# Fitting a nanobody to holo-[acyl-carrier-protein] synthase

How can a binder cover a surface where oily and charged side chains lie close together? Burying hydrocarbon is generally favorable, but stripping water from a charge is costly unless a partner replaces it. A site formed mainly by helices and a strand edge on holo-[acyl-carrier-protein] synthase, from the Terrabacteria group, poses this problem for a nanobody.

Target sequence: MITGIGVDIVDLARFDRAITRTPKLVPRLFAESERDLPLHSLAARFAAKEAVIKALGRADVVRAIDIEVVSDEHGNPSLHLHGAVAELAAQRGIRHWHLTMTHDAGVACAFVVAETEDAR

Starting nanobody: QVQLVESGGGVVQPGRSLRLSCAASGFTSLVSEMGWYRQAPGKQRELVASIIVLIDDTNYADSVKGRFTISRDNSKNTMYLQMNSLKPEDTAVYYCAKIPLLRAGARRYWGQGTQVTVSS

This is the structural model for those sequences.
């Protein structure tokens, strides 16, 4: 059963200006291994993290670095949650996360679906 | 739904202090900027102080530097403005504001305002 849906759109130029003006944001939003990714990849991952927050409806206990986007050998993204965000998802009975990301027309977009147990 | 509620305004003599509070609720974002704005009669609303909540990065209008301090409560989504050495020129309606910093198309959310009057 779907219990949450989230979408977020990040303006690439605005994102670039924000992290350039406030570089202290980068280590708070991205793991060390992610910080060298291209701008559009960082923006898409931030959009994914925001989409998870919207699907949960809470941001007050969530660290962005605990919402990890992992690509498989074919480049397909998936969500790996850690820390307090993983605990919140478990408390809500969320067993499955679905993620897609894209960038075009100067924006990055991510869409997530949170599901409880299989279609009961 | 986002709600911002200001409190702590009043009438005080020059040289005295006031502390404003802003309670925020319903806000869902990993990165936000909160701030205090003021509007005196016949004037445009102006930024007084702001903070990027995730990293506690603060900014102040030149007219209040050294006199005003913006801060927040870690656990309660409450922002404060400590206003010391108040002057008649500080008389205004003070508004709390909050915006998702990196979200495309984001709009600033506003409180209802609290009156601060500095007079003999």
């Amino acid at each position: 059963m779907i219990t949450g849906i989230g979408v977020d759109i990040v303006d690439l130029a605005r994102f670039d200006r924000a992290i350039t003006r406030t570089p202290k944001l980068v280590p708070r939003l991205f793991a060390e291994s992610e910080r060298d990714l291209p701008l559009h990849s960082l923006a898409a991952r931030f959009a994914a993290k925001e989409a998870v927050i919207k699907a949960l409806g809470r941001a007050d206990v969530v660290r962005a670095i605990d919402i990890e986007v992992v690509s498989d050998e074919h480049g397909n993204p998936s969500l790996h949650l850690h820390g307090a965000v993983a605990e919140l998802a478990a408390q809500r009975g969320i067993r499955h996360w679905h993620l897609t990301m894209t960038h075009d027309a100067g924006v990055a977009c991510a869409f997530v679906v949170a599901e409880t147990e299989d279609a009961r | 739904q986002v709600q911002l509620v200001e409190s702590g305004g009043g009438v005080v003599q020059p040289g005295r202090s006031l502390r404003l509070s802003c309670a925020a609720s319903g806000f869902t974002s990993l990165v936000s900027e909160m701030g205090w704005y003021r509007q005196a009669p016949g004037k445009q609303r102006e930024l007084v102080a702001s903070i990027i909540v995730l990293i506690d990065d603060t900014n102040y209008a030149d007219s209040v530097k050294g006199r005003f301090t913006i801060s927040r409560d870690n656990s309660k989504n409450t922002m404060y403005l400590q206003m010391n050495s108040l002057k008649p020129e500080d008389t205004a309606v003070y508004y709390c504001a909050k915006i998702p910093l990196l979200r495309a198309g984001a709009r600033r959310y506003w409180g209802q305002g609290t009156q601060v009057t500095v007079s003999s």

Nothing here was measured; all structures and effects on binding are a model's predictions. Residues are numbered sequentially along each chain, without an antibody numbering scheme, and CDR1, CDR2 and CDR3 are the nanobody's binding loops. Each mutant is compared with the parent sequence, meaning the best design up to that point.

## 1. L102M

Binder Leu102, in CDR3, rests against target Phe15 and Phe46. What happens when methionine takes its place?

Result: Predicted binding is improved, and L102M joins the parent sequence. Met102 keeps both aromatic contacts, adds target Ala18 and forms a backbone-to-backbone hydrogen bond with target Asp11. Its flexible, unbranched chain may let the loop settle more comfortably.

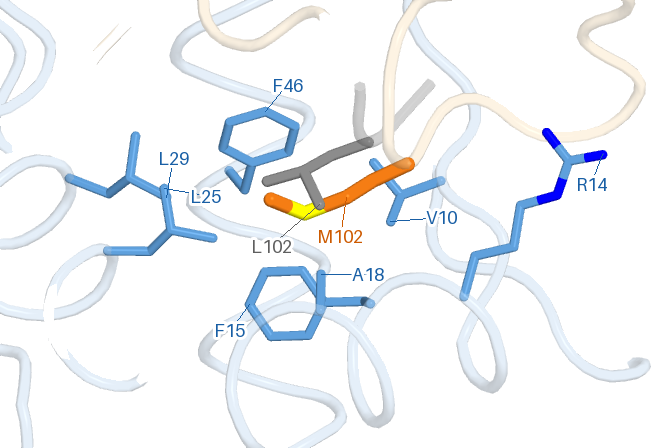
L102M near target Phe15, Ala18 and Phe46, with the old side chain gray, the new one orange and target residues blue. In every panel, a dashed line is a polar contact in that particular model; the text follows the consensus of the predictions, so the two can differ.

## 2. R103F

Binder Arg103, in CDR3, forms salt bridges with target Asp8 and Glu50 and a backbone hydrogen bond to Arg14, but lies near the target's positive Lys54. How does phenylalanine compare?

Result: The mutant ranks worse. Phe103 touches target Asp8, but both salt bridges disappear, which probably outweighs any relief from charge repulsion.

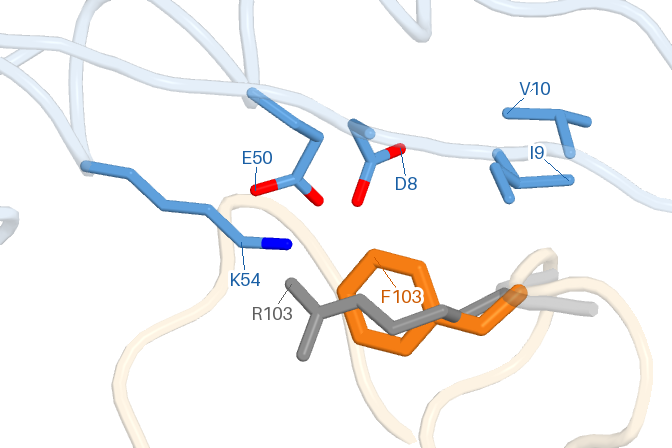
R103F beside target Asp8, Glu50 and Lys54.

## 3. M102F

Binder Met102 lies among target Phe15, Ala18 and Phe46. What does an aromatic ring do here?

Result: Predicted binding is essentially unchanged, and the parent keeps methionine. Phe102 also reaches target Val10 and Leu29, while binder Ile52 and Ala106 lose contacts. The gains and losses may cancel.

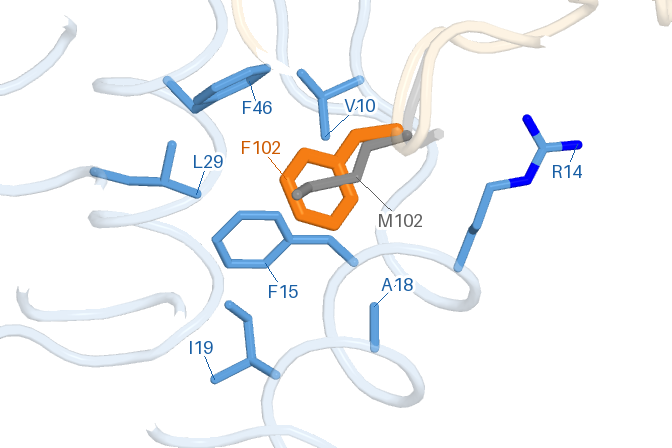
M102F among target Val10, Phe15, Ala18, Leu29 and Phe46.

## 4. S29V

In CDR1, binder Ser29 hydrogen-bonds to target Glu50. What follows from substituting valine?

Result: Predicted binding is far weaker, and the model cannot place the nanobody reliably. Valine has no hydroxyl and adds bulk beside a carboxylate, a plausible cause that no dependable structure confirms.

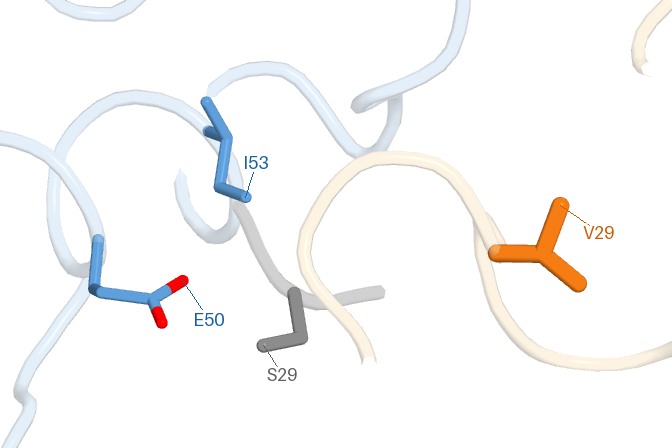
S29V laid onto the parent's pose, beside target Glu50 and Ile53.

## 5. L101K

Binder Leu101, in CDR3, leans on target Ala18. How does lysine fare in its place?

Result: It comes out behind in the prediction. Lys101 still meets Ala18, but binder Thr28 loses contact with target Ile53. A positive charge may be unwelcome near the target helix carrying Arg14 and Arg21.

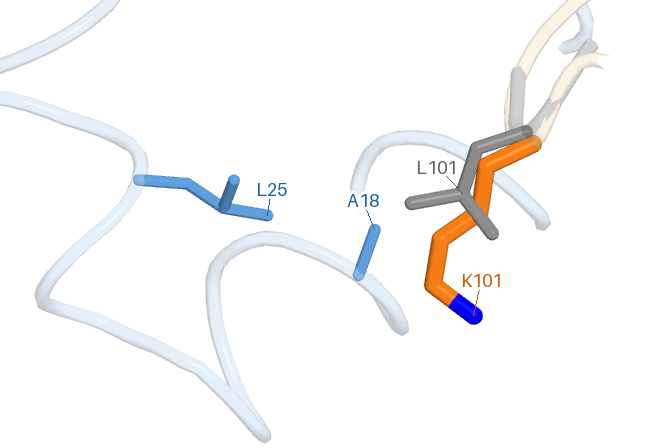
L101K near target Ala18 and Leu25.

## 6. L30M

Binder Leu30, in CDR1, sits among target Phe46, Lys49, Glu50, Ile53 and Ala64, with a backbone hydrogen bond to Glu50. What difference does methionine make?

Result: Predicted binding is stronger, and L30M is carried forward. Met30 keeps the same partners, while binder Phe27 replaces Thr28 against target Ile53 and also reaches target Ala59. The benefit may come from a subtle reseating of CDR1.

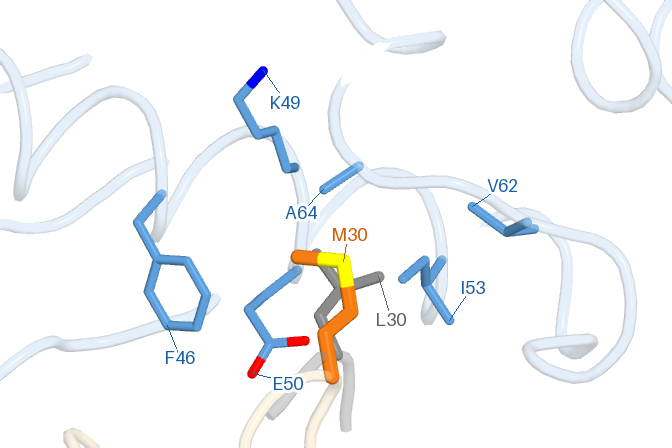
L30M among target Phe46, Lys49, Glu50, Ile53 and Ala64.

## 7. S29H

The hydroxyl of binder Ser29 pairs with target Glu50. What happens with histidine, another potential hydrogen-bond donor?

Result: The mutant ranks far worse. His29 hardly meets Glu50, binder Phe27 loses its contacts, and binder Arg103 loses its bridge to target Asp8. The ring is probably too large to reproduce serine's geometry.

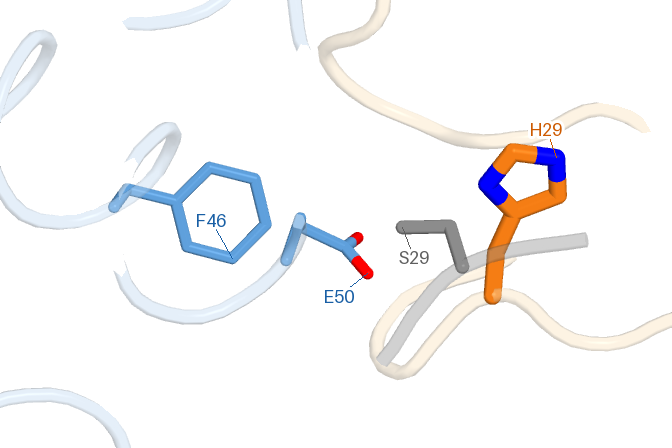
S29H beside target Phe46 and Glu50.

## 8. M102Q

Binder Met102 contacts target Phe15, Ala18 and Phe46. How does glutamine, similar in length but polar, compare?

Result: Predicted binding is greatly reduced. Gln102 keeps the backbone bond and trades target Ala18 for Val10, while binder Arg103 loses its bridge to target Glu50. Burying an amide between phenylalanines likely costs hydration with little in return.

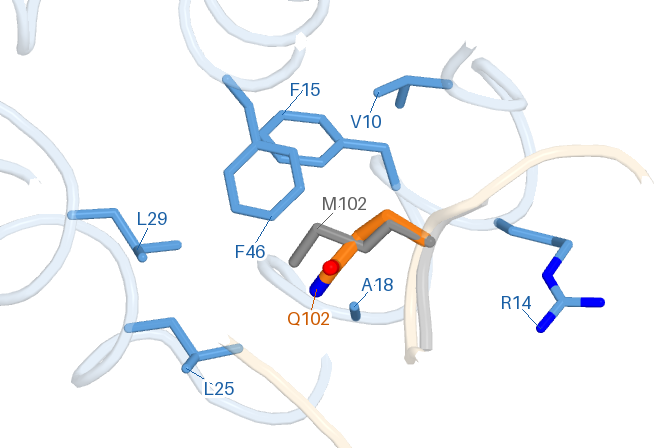
M102Q among target Val10, Phe15, Ala18 and Phe46.

## 9. L101H

Binder Leu101 makes a nonpolar contact with target Ala18. What is the effect of histidine?

Result: It comes out far behind in the prediction. His101 only grazes target Arg14 and Ala18, and binder Phe27 and Ile55 lose contacts. Together with L101K, this suggests a preference for a nonpolar side chain.

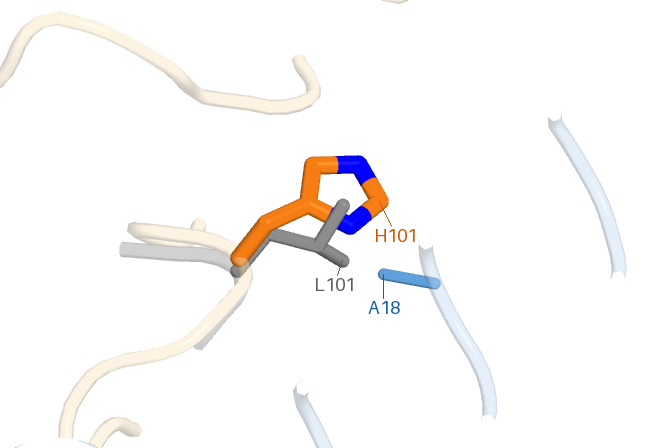
L101H next to target Ala18.

## 10. R103L

Binder Arg103 pairs with target Asp8 and Glu50. What does an uncharged, aliphatic leucine do instead?

Result: The substitution is predicted to impair binding. Leu103 makes only marginal contact with target Asp8, Ile9, Asp11 and Arg14. As with phenylalanine, the missing salt bridges are the likely cause.

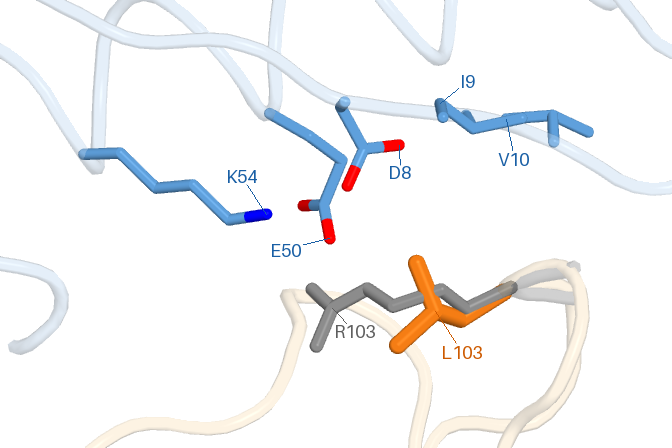
R103L near target Asp8, Ile9, Glu50 and Lys54.

## 11. S29M

Binder Ser29 offers target Glu50 a short, polar side chain. How does a long, flexible methionine fare?

Result: Predicted binding is much weaker, and no trustworthy arrangement of the complex emerges. Alongside valine and histidine, this suggests that the position needs small size, a hydroxyl, or both.

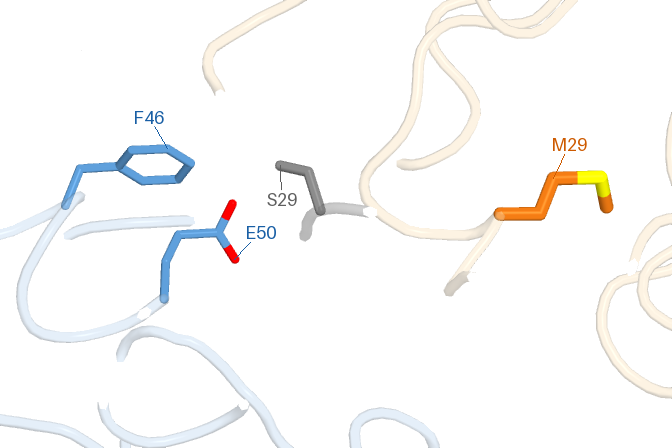
S29M laid onto the parent's pose, near target Phe46 and Glu50.

## 12. A106Q

Binder Ala106, in CDR3, hydrogen-bonds through its backbone to target Arg14. What changes with glutamine?

Result: The mutant ranks about the same, so alanine stays. Gln106 keeps that bond, although some packing shifts in the other loops. A backbone interaction plausibly depends little on the side chain.

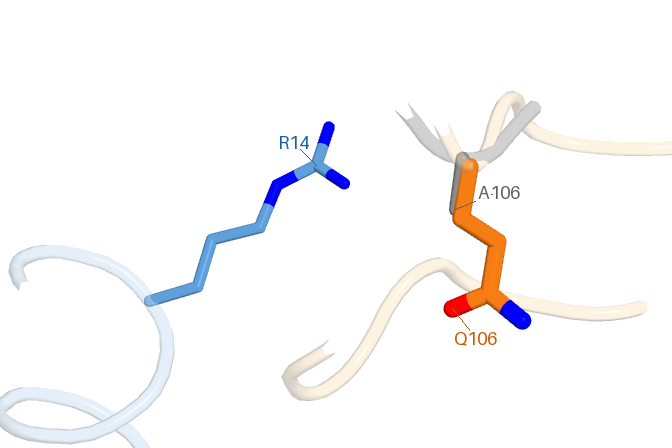
A106Q beside target Arg14.

## 13. P100Q

Binder Pro100, in CDR3, only brushes target Arg14. What happens when it becomes glutamine?

Result: Predicted binding is reduced. Gln100 finds no lasting partner, and binder Phe27 and Ile55 lose contacts. Local contacts do not explain the result, but proline's rigid ring may help shape the loop.

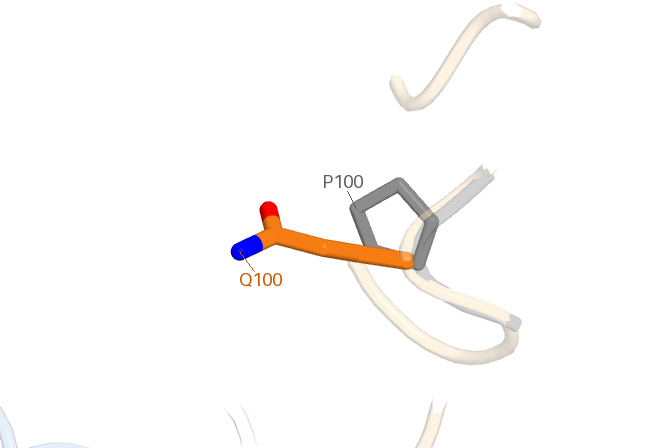
P100Q, with no target residue close enough to be drawn.

## 14. M30R

Binder Met30 occupies the pocket lined by target Phe46, Lys49, Glu50, Ile53 and Ala64. How does arginine fare in these mixed surroundings?

Result: It ranks far worse. Arg30 retains only Ile53 from that set and hydrogen-bonds to the backbone of target Ala59 and Val62, while binder Phe27 loses its contacts. Despite its charged residues, the pocket seems to favor a hydrophobic occupant.

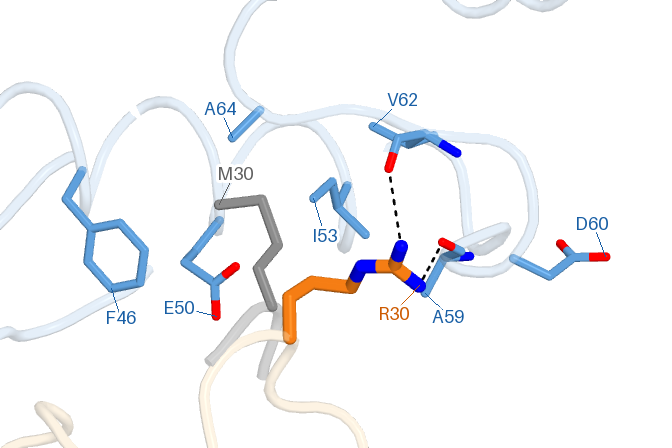
M30R among target Phe46, Glu50, Ile53, Ala59 and Val62.

## 15. M102I

Binder Met102 nestles against target Phe15, Ala18 and Phe46. What does isoleucine, also hydrophobic, do here?

Result: Predicted binding is far weaker. Ile102 keeps these partners and adds target Val10, but binder Leu101 loses target Ala18, and binder Arg103 its bridge to target Glu50. Since leucine and phenylalanine are tolerated, branching right beside the backbone may be what disturbs the neighbors.

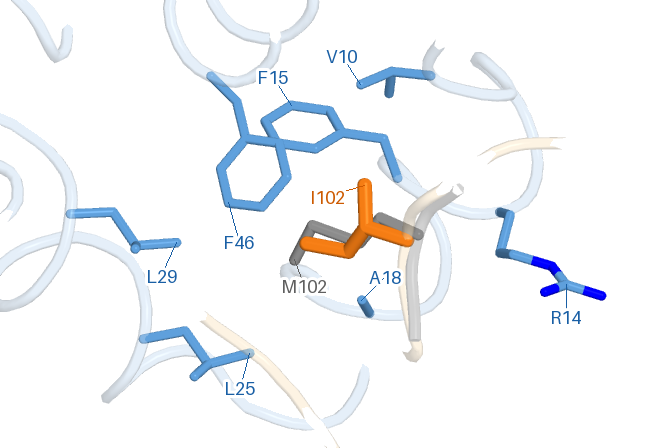
M102I among target Val10, Phe15, Ala18 and Phe46.

## 16. I55V

In CDR2, binder Ile55 touches target Thr22 and Leu25. What is the effect of valine, one carbon smaller?

Result: The mutant comes out ahead in the prediction, and I55V enters the parent sequence. Val55 contacts target Lys24, Leu25 and Arg28 and makes a backbone hydrogen bond to Lys24. Binder Asp57 gains a hydrogen bond to target Thr22, so the smaller residue may let the loop sit closer.

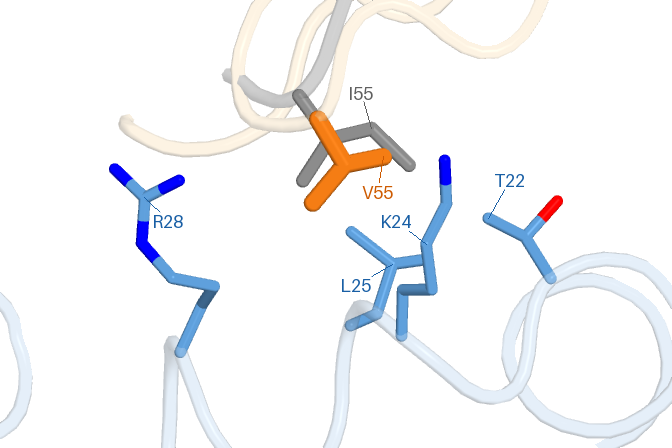
I55V near target Thr22, Lys24, Leu25 and Arg28.

## 17. V55E

Binder Val55 lies against target Leu25 and the positive Lys24 and Arg28. How does a negative glutamate compare?

Result: Predicted binding is weaker. Glu55 forms a salt bridge with target Arg28 but lacks the backbone bond to Lys24. The new ion pair may not repay that loss and the cost of partly burying a carboxylate.

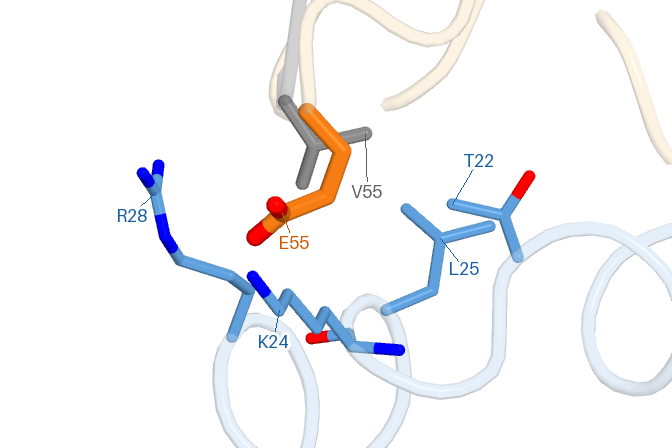
V55E near target Thr22, Lys24, Leu25 and Arg28.

## 18. V31F

Binder Val31, in CDR1, meets target Leu25, Leu29 and Phe46. What does the larger phenylalanine do on this oily patch?

Result: The substitution is predicted to impair binding severely. Phe31 keeps target Leu25 and Phe46 but loses Leu29, and binder Phe27 and Ile52 lose contacts too. The ring probably exceeds the available space.

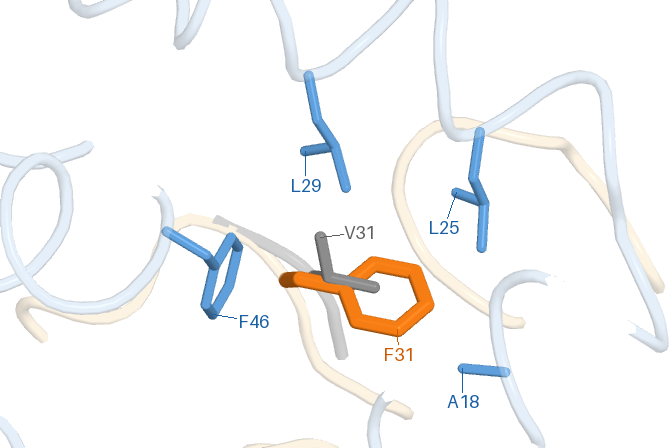
V31F among target Ala18, Leu25, Leu29 and Phe46.

## 19. I52D

Binder Ile52, in CDR2, rests on target Thr22, near target Arg21. What follows from substituting aspartate?

Result: The mutant ranks far worse. Asp52 makes only slight contact with target Leu25, binder Asp57 lets go of target Thr22, and binder Val55 loses target Arg28. Isoleucine's nonpolar bulk may help position the rest of CDR2.

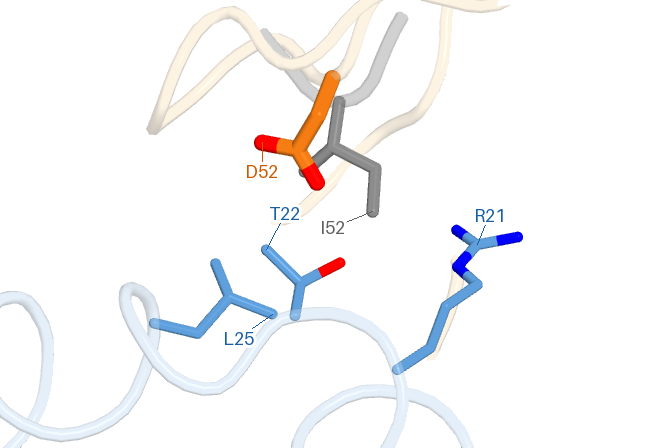
I52D near target Arg21, Thr22 and Leu25.

## What this target wants from a binder

The best design is L30M/I55V/M102 with Met102 supplied by the first substitution, or L30M/I55V/L102M relative to the start. It ranks far better than the starting nanobody, and its interface is predicted with confidence.

Final sequence: QVQLVESGGGVVQPGRSLRLSCAASGFTSMVSEMGWYRQAPGKQRELVASIIVLVDDTNYADSVKGRFTISRDNSKNTMYLQMNSLKPEDTAVYYCAKIPLMRAGARRYWGQGTQVTVSS

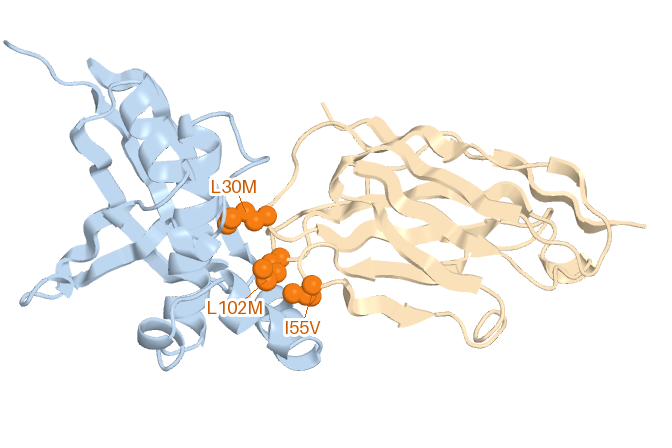
The final complex, with the target pale blue, the binder pale orange and the side chains of L30M/I55V/L102M as orange spheres.

The predictions favor a hydrophobic center around target Phe46, supplied by methionine at binder position 30, compact valine at 31, and methionine or phenylalanine at 102. Beside it, they favor specific polar partners: binder Ser29 for target Glu50, and binder Arg103 for target Asp8 and Glu50. Backbone hydrogen bonds join CDR3 to the target strand at Ile9 and Asp11. Around this center, the preferred binder residues are nonpolar Ile52 and Leu101, small Val55 and rigid Pro100.

The predictions argue against enlarging binder residues 29 or 31, placing charged or polar groups at 30, 52, 55, 101 or 102, branching next to the backbone at 102, or removing the charge at 103. An added contact or salt bridge is not enough to improve predicted binding, so each should be weighed against what the neighboring residues lose.